Nanobody interface with the Papilio xuthus UPF0587 protein GA18326

The nanobody covered a glycine-containing loop and the neighbouring strands of UPF0587 protein GA18326 from Papilio xuthus. This surface was largely polar, with lysines, a glutamate and exposed backbone alongside a little hydrophobic area. All structures and outcomes described here came from computation, and none was checked by experiment.

Target sequence (possibly one domain of the protein): MVKIALQIKATLECVEKLYTNHPYYQWFLKLKCGSCGEVSEKFHDLTEAEKVPQKHNRSETNLLIKCKLCSRENSMDVIEGSNGVFTSNDVNKFKTIVIFDCRGVEPVDFEPKSGWIAEAEDDGKYI

Starting nanobody: QVQLVESGGGLVQPGRSLRLSCAASGYDDPPYLMAWYRQAPGKQRELVASILIDGSTNYADSVKGRFTISRDNGKNTVYLQMNSLKPEDTAVYYCNVGGDDYWGQGTQVTVSS

The predicted pose of the binder on its target:
């Protein structure tokens, strides 16, 4: 079981806060199997709000994935409460935006999709 | 051995404040993520607030603007300042190190007129 943080570094223009539509955001990741080293050909997604049962212990996980090469069944979760907010104070620094709990897999690539929320700097104005 | 000890709960009237504390022991390094959860009778345990080692915070929508989470990394302690308490906040409050299965016994918060 390995905890892996996804960090972002960005510049902001007219934006005070940048974050995801947690817990519904889909994290699109390429995954490396820890048993055999096979990297998935496609991106797999997981979402904190979505859970599937695990067969062997009746627990739940956000992503259950079988390696195409070695058939090892692996799992991955979004750690609850790990979602971050990138603010104007974070500009030009890496900041953790989410942490994953990885069992048998390692995320090796991330593709950002829609679902990011930007809040404006202009105090007192509606957006 | 990991140990989590919550304190600061009590019986208060609506609109009042409480400050919860949680001391975490058995960790060599400050925990990367610390959190407060609560569980009301007949309900599932729910996340109230979380704080990362870099100071980033998250709050449940029901407590935003009223509750403030903070931490002292030198003491491995997390705090929850609970203002403008409502009867709906009545629950046992637990602290947790994110991703771990270790839970303390919790501290009861009761908001009642």
């Amino acid at each position: 079981m390995v905890k892996i943080a996804l960090q972002i570094k960005a510049t902001l223009e007219c934006v005070e806060k940048l974050y995801t539509n947690h817990p519904y955001y889909q994290w699109f990741l390429k995954l490396k199997c820890g048993s055999c080293g096979e990297v998935s050909e496609k991106f797999h997604d997981l979402t904190e709000a979505e859970k599937v049962p695990q067969k062997h212990n009746r627990s739940e996980t956000n992503l259950l994935i079988k390696c195409k090469l070695c058939s090892r069944e692996n799992s991955m979760d979004v750690i609850e409460g790990s979602n971050g907010v990138f603010t104007s104070n974070d500009v030009n620094k890496f900041k953790t935006i989410v942490i994953f709990d990885c069992r048998g897999v390692e995320p090796v690539d991330f593709e950002p999709k829609s679902g990011w929320i930007a809040e404006a700097e202009d105090d007192g104005k509606y957006i | 051995q990991v140990q989590l000890v919550e304190s600061g709960g009590g019986l208060v009237q609506p609109g009042r404040s409480l400050r919860l504390s949680c001391a975490a022991s058995g960790y060599d390094d400050p925990p990367y993520l610390m959190a407060w959860y609560r569980q009301a009778p007949g309900k599932q345990r729910e996340l109230v607030a979380s704080i990362l080692i870099d100071g980033s915070t998250n709050y449940a929508d029901s407590v935003k603007g009223r509750f403030t989470i903070s931490r002292d990394n030198g003491k491995n302690t997390v705090y929850l300042q609970m203002n403008s308490l409502k009867p709906e906040d009545t629950a046992v409050y637990y602290c947790n190190v994110g991703g771990d299965d270790y839970w303390g016994q919790g501290t009861q918060v009761t908001v009642s007129s």

Residues are numbered sequentially along each chain, not by an antibody scheme. At the start, the binder's CDR1 lay against target G81, S82, T96 and I99, its CDR2 reached target G81, N83, K95 and T96, and its CDR3 met target K3. Binder framework residues Y37 and L47 contacted target E80. Every change below was made in the binder, and each design was compared with the parent sequence, the best found up to that point.

Design 1. In Y32P+G98K, the binder lost Y32 of CDR1, which hydrogen-bonded to target T96 and packed against T96 and I99, and G98 of CDR3, which only grazed target K3 and I79. The design scored far below the parent sequence. No reliable binding mode emerged. Proline may have distorted CDR1, or the new lysine may have been repelled by target K3, but the two effects could not be separated.

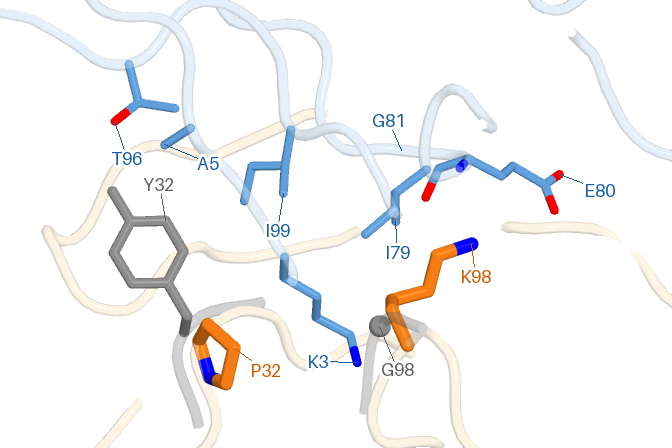
G98K and Y32P near target K3, I79, T96 and I99, with old side chains in gray, new ones in orange and target residues in blue. Dashes in these pictures mark polar contacts in a single prediction; the text follows the consensus of the predictions, so the two can differ.

Design 2. Y32F+S56Y removed the hydroxyl from the tyrosine bonded to target T96 and replaced the CDR2 serine that hydrogen-bonded to target K95. The pair was predicted to destabilize the complex. Binder F32 still packed against target T96 and I99, and Y56 lay on target G84 and V85, but both hydrogen bonds were gone and binder N58 no longer packed on target N83. The new packing apparently did not repay these losses, though neither change was tried alone.

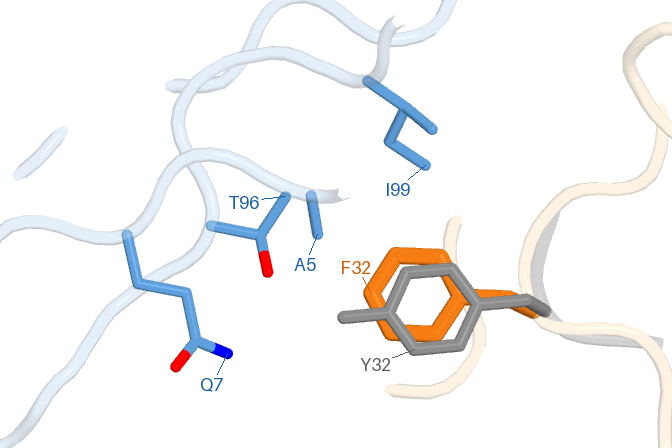
Y32F with target A5, Q7, T96 and I99.

Design 3. Y32H+S50N altered the same tyrosine at target T96 and I99, together with S50 of CDR2, which sat against target G81 and hydrogen-bonded to its backbone. A large predicted loss followed, and the binder could not be placed with confidence. Histidine may have been too polar beside target I99, or asparagine too long for the close approach to G81.

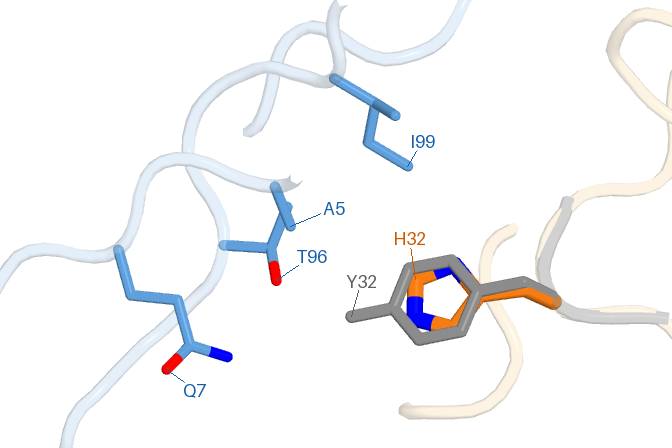
Y32H laid onto the parent's pose, with target A5, Q7, T96 and I99.

Design 4. L33M+D54N changed the CDR1 leucine resting on target G81 and S82 and a CDR2 aspartate at the fringe of target K95 and T96. This design was far inferior by the score. It gave no dependable complex, and the pair alone could not show which change was responsible.

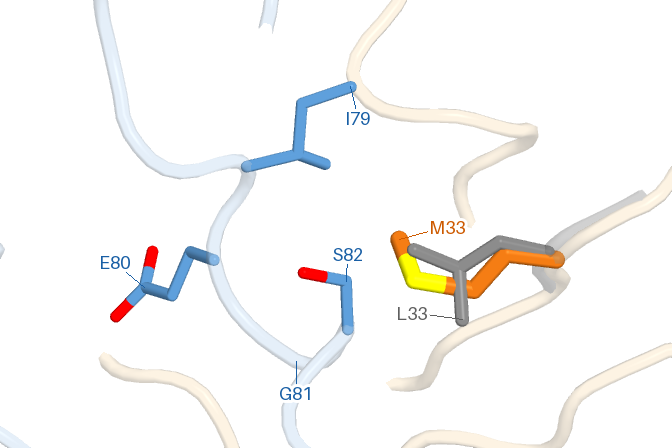
L33M laid onto the parent's pose, beside target I79, E80, G81 and S82.

Design 5. G98E added an acidic side chain to CDR3, where the glycine had hardly reached target K3 and I79. The change was expected to enhance affinity, and it was carried forward in the new parent sequence. Binder E98 packed against target K3, while binder N58 lost its packing on target N83. The glutamate probably helped by covering part of the lysine and bringing an opposite charge near it, although it formed no salt bridge in the model.

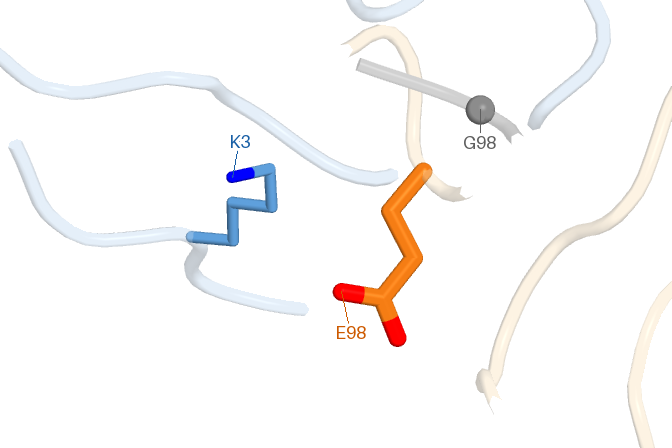
G98E next to target K3.

Design 6. D54G+D100G stripped two aspartates from the binder: D54, lightly touching target K95, and D100 of CDR3, which formed a salt bridge with target K3. The result scored below the parent sequence. Binder G54 made no consistent contact, and G100 only brushed target K3. Losing the salt bridge was a plausible cause, but negative charge had been removed near both target lysines at once.

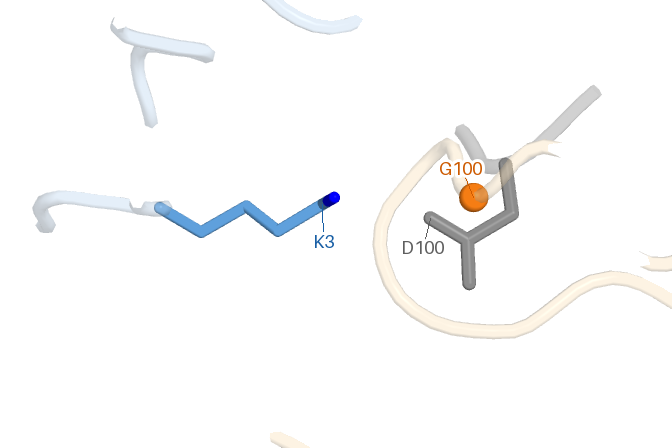
D100G next to target K3.

Design 7. G99Y put an aromatic ring in place of a CDR3 glycine that made only marginal contact with target I79. It was predicted to destabilize the complex severely, and no convincing pose was found. The position may have lacked room for a large side chain, or the loop may have needed a backbone shape that glycine adopts easily.

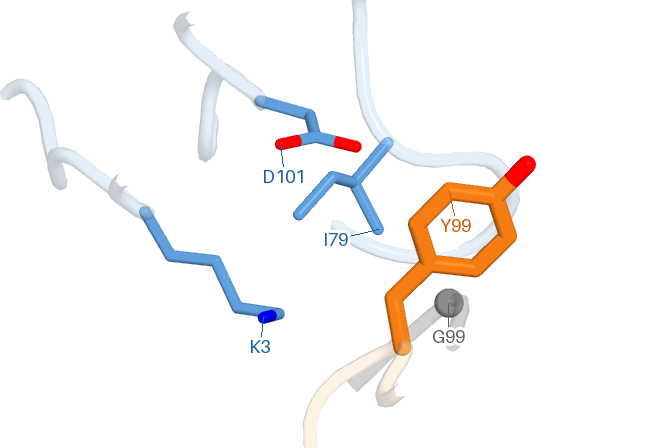
G99Y with target K3, I79 and D101.

Design 8. N58W+D100Y introduced two aromatic residues. Binder N58 in CDR2 had hydrogen-bonded to the backbone of target G81 and N83 and to the N83 side chain, while binder D100 had paired with target K3. The predicted loss was large, and the docking became uncertain. Bulky rings were probably poor substitutes for these specific polar interactions, although the share of each change was unknown.

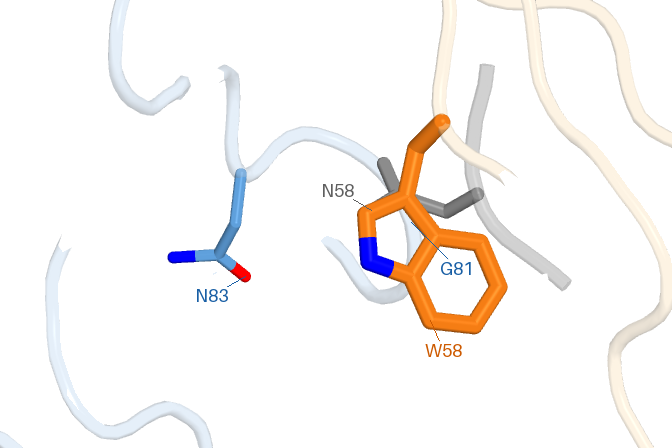
N58W beside target G81 and N83.

Design 9. L33N exchanged the leucine lying on target G81 and S82 for an amide of similar size. Affinity was expected to fall sharply. With no trustworthy pose to inspect, the likeliest explanation was that this position needed a nonpolar surface against the target loop.

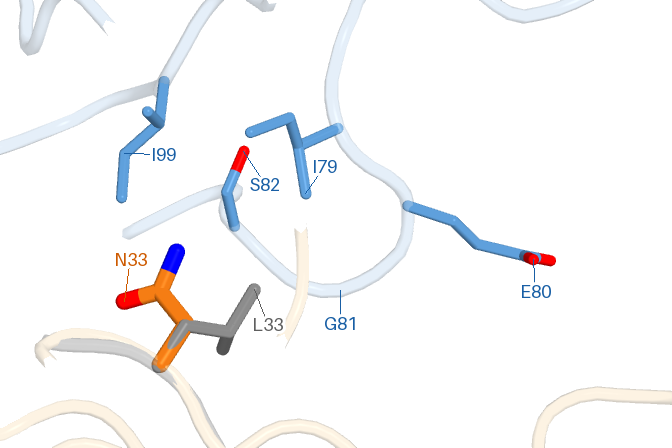
L33N laid onto the parent's pose, with target I79, E80, G81, S82 and I99.

Design 10. L33E placed a negative charge at the same contact with target G81 and S82. The design scored far below the parent sequence and yielded no well-defined complex. A carboxylate would be costly to shield from water here and might also have been repelled by target E80. The benefit of an acid near target K3 evidently did not extend to this part of the surface.

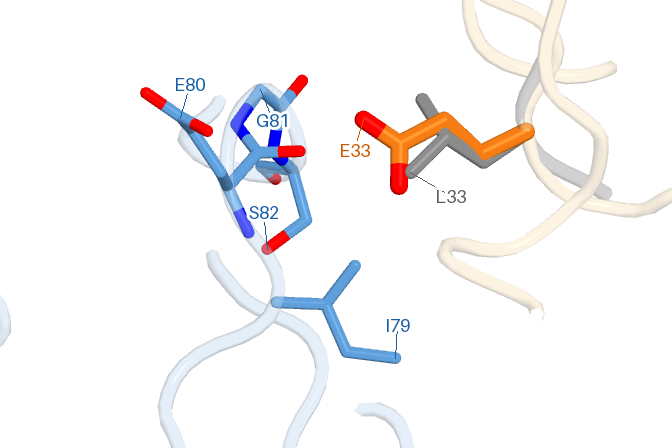
L33E laid onto the parent's pose, beside target I79, E80, G81 and S82.

Design 11. N58D turned the amide that hydrogen-bonded to target G81 and N83 into a carboxylate of nearly the same shape. It was inferior by the score. Binder D58 bonded to target H22 instead of the loop, and binder S56 lost its hydrogen bond to target K95. Asparagine can both donate and accept hydrogen bonds, whereas aspartate only accepts them, which probably explained the lost grip on the loop.

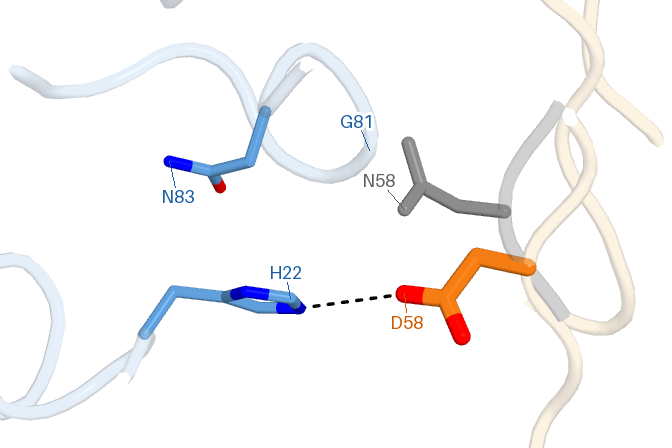
N58D with target H22, G81 and N83.

Design 12. D54S substituted a small neutral residue for the aspartate that just reached target K95. The outcome was a large predicted loss, with no credible pose. So faint a contact did not account for this. Attraction to the lysine or a role in shaping CDR2 might have contributed, but neither explained why design 6, with glycine here, had kept a pose.

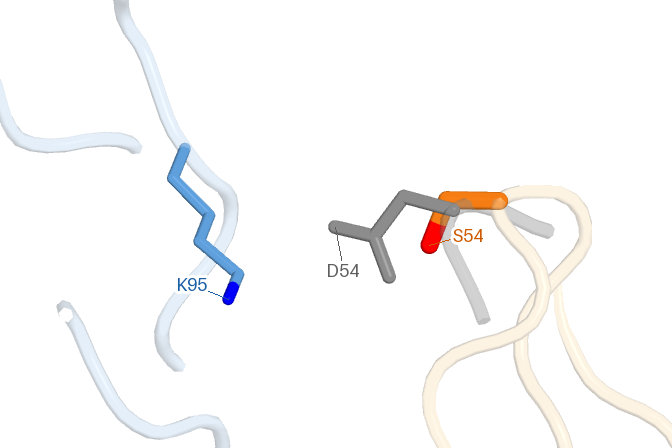
D54S near target K95.

Design 13. L33M, now on its own, replaced the leucine on target G81 and S82 with a more flexible nonpolar residue. The score was essentially unchanged, and the parent sequence was retained. Binder M33 packed against target I79 and S82, and binder L52 picked up packing on target T96. Set beside asparagine and glutamate, methionine suggested that hydrophobic character mattered more here than exact shape.

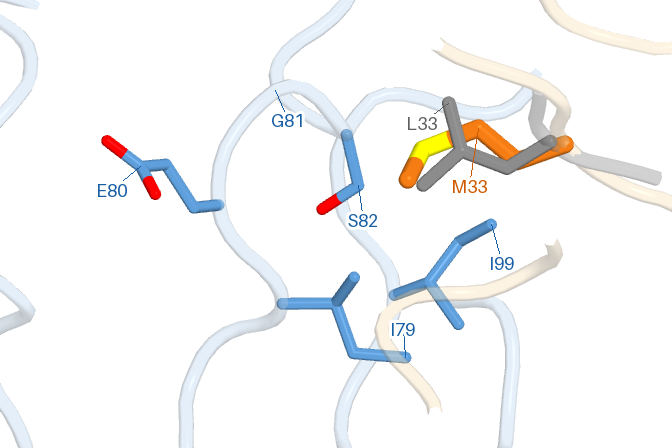
L33M with target I79, E80, G81, S82 and I99.

Design 14. D54F+G99Q enlarged two binder residues that had only skimmed the target, D54 at target K95 and G99 at target I79. The combination was expected to reduce affinity greatly, and its binding mode was unresolved. Both positions had already responded badly to other replacements, so either change could have been the cause.

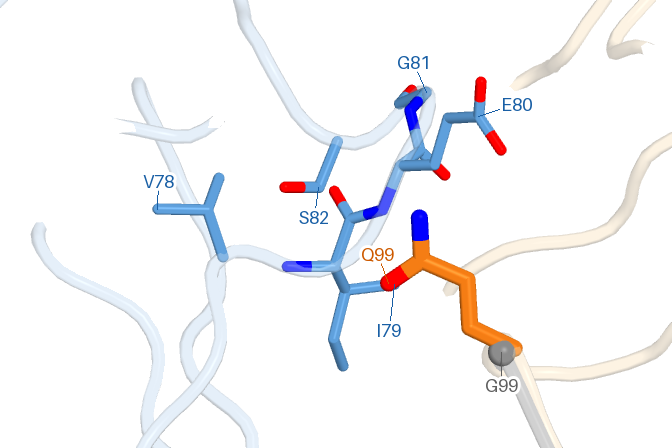
G99Q laid onto the parent's pose, along target V78, I79, E80, G81 and S82.

Design 15. D54N alone kept the shape of the aspartate at the edge of target K95 but removed its charge. The design was far inferior by the score and could not be docked reliably. Since L33M alone had been neutral, D54N became the likely source of the loss in design 4, although that design had a different parent. The result suggested a role for the carboxylate that its slight contact did not reveal.

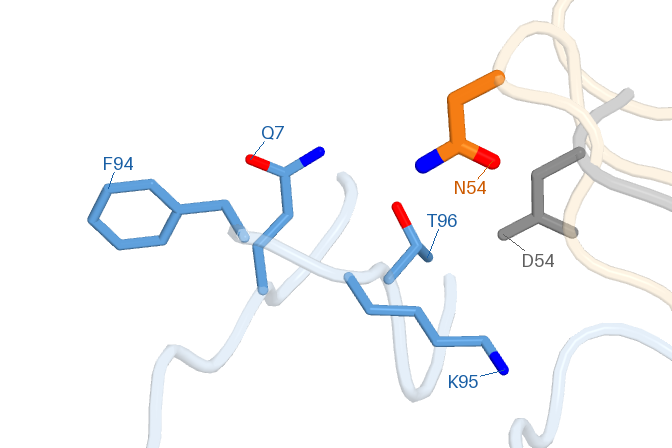
D54N with target Q7, F94, K95 and T96.

Design 16. D54F by itself offered an aromatic ring where the aspartate had lightly touched target K95. A strong destabilization was predicted, again without a dependable pose. This change was therefore enough to account for design 14, leaving the effect of G99Q unknown. Small, amide and aromatic replacements had all scored below aspartate, consistent with a preference for that residue.

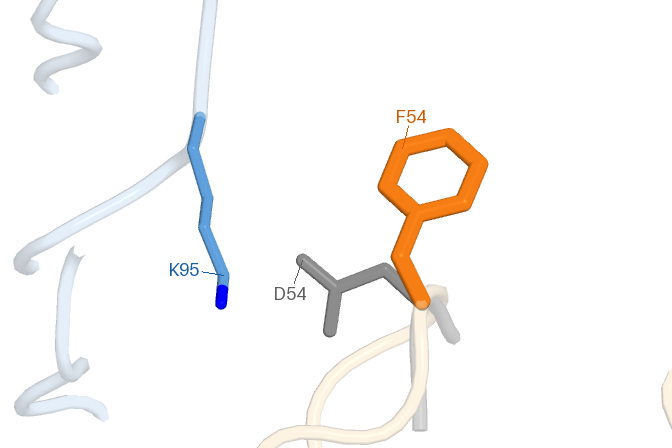
D54F near target K95.

Design 17. N58D+E98Y changed the asparagine bonded to target G81 and N83 and the glutamate packed against target K3. The pair scored far below the parent sequence, and the model settled on no clear arrangement. N58D alone had caused a smaller loss and kept a pose, so E98Y appeared to add to the damage. Tyrosine presumably removed a favorable charge beside the lysine, crowded the site, or both.

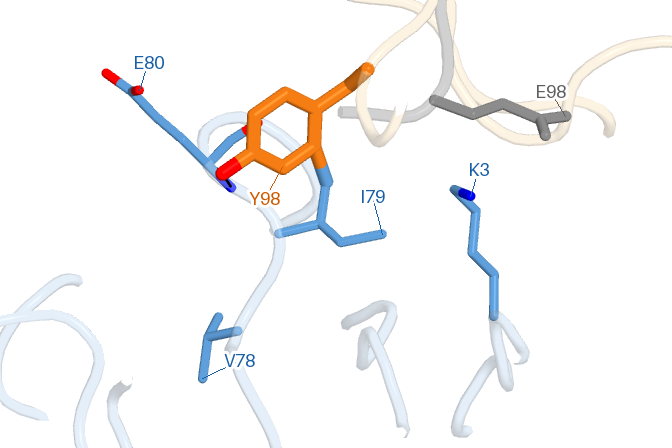
E98Y with target K3, V78, I79 and E80.

Design 18. Y32M+S56T replaced the tyrosine that hydrogen-bonded to target T96 and packed on T96 and I99, along with the serine bonded to target K95. The design brought a large predicted gain and became the parent sequence. Binder M32 packed against target K3 and I99, and T56 against target G84. Both original hydrogen bonds disappeared, as in design 2, so neither was indispensable. Flexible methionine and compact threonine may have fitted better than the aromatic pair tried there, but the gain could not be assigned to either change.

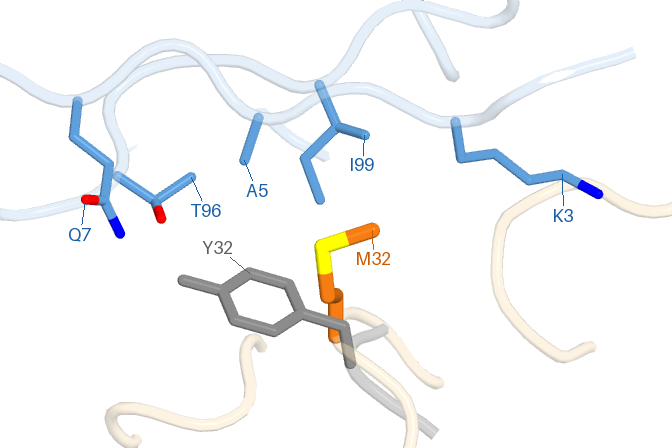
Y32M with target K3, A5, Q7, T96 and I99.

Design 18 was the best overall. It carried Y32M+S56T+G98E and was far superior to the starting nanobody by the score, although confidence in its modelled interface was only moderate.

Final nanobody: QVQLVESGGGLVQPGRSLRLSCAASGYDDPPMLMAWYRQAPGKQRELVASILIDGTTNYADSVKGRFTISRDNGKNTVYLQMNSLKPEDTAVYYCNVEGDDYWGQGTQVTVSS

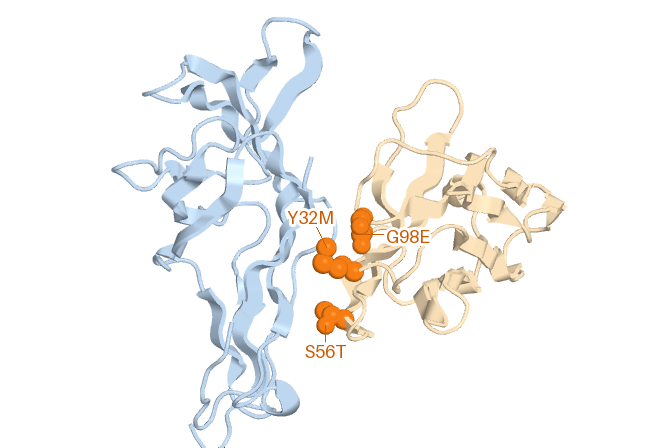
The whole final complex, with the target in pale blue, the binder in pale orange and the side chains that differ from the start as orange spheres.

On the strand side of this target, the predictions favored acidic residues near the lysines. Binder D100 formed a salt bridge with target K3, E98 packed against the same lysine, and D54 packed on target K95 in the final model. They also favored methionine at binder position 32, against target K3 and I99, in combination with threonine at position 56, against target G84.

Along the target loop, the predictions favored a nonpolar residue at binder position 33, either leucine or methionine, and asparagine at position 58 for hydrogen bonds to target G81 and N83. Binder S50 bonded to the backbone of target G81 and was replaced only in a pair that scored poorly. Binder Y37 and L47 at target E80, and L52 at target S82, completed the interface but were never varied. The predictions argued against polar or charged residues at binder position 33, against replacing D54 or N58, and against tyrosine in place of the CDR3 residues E98, G99 and D100, though only at position 99 was tyrosine tried alone.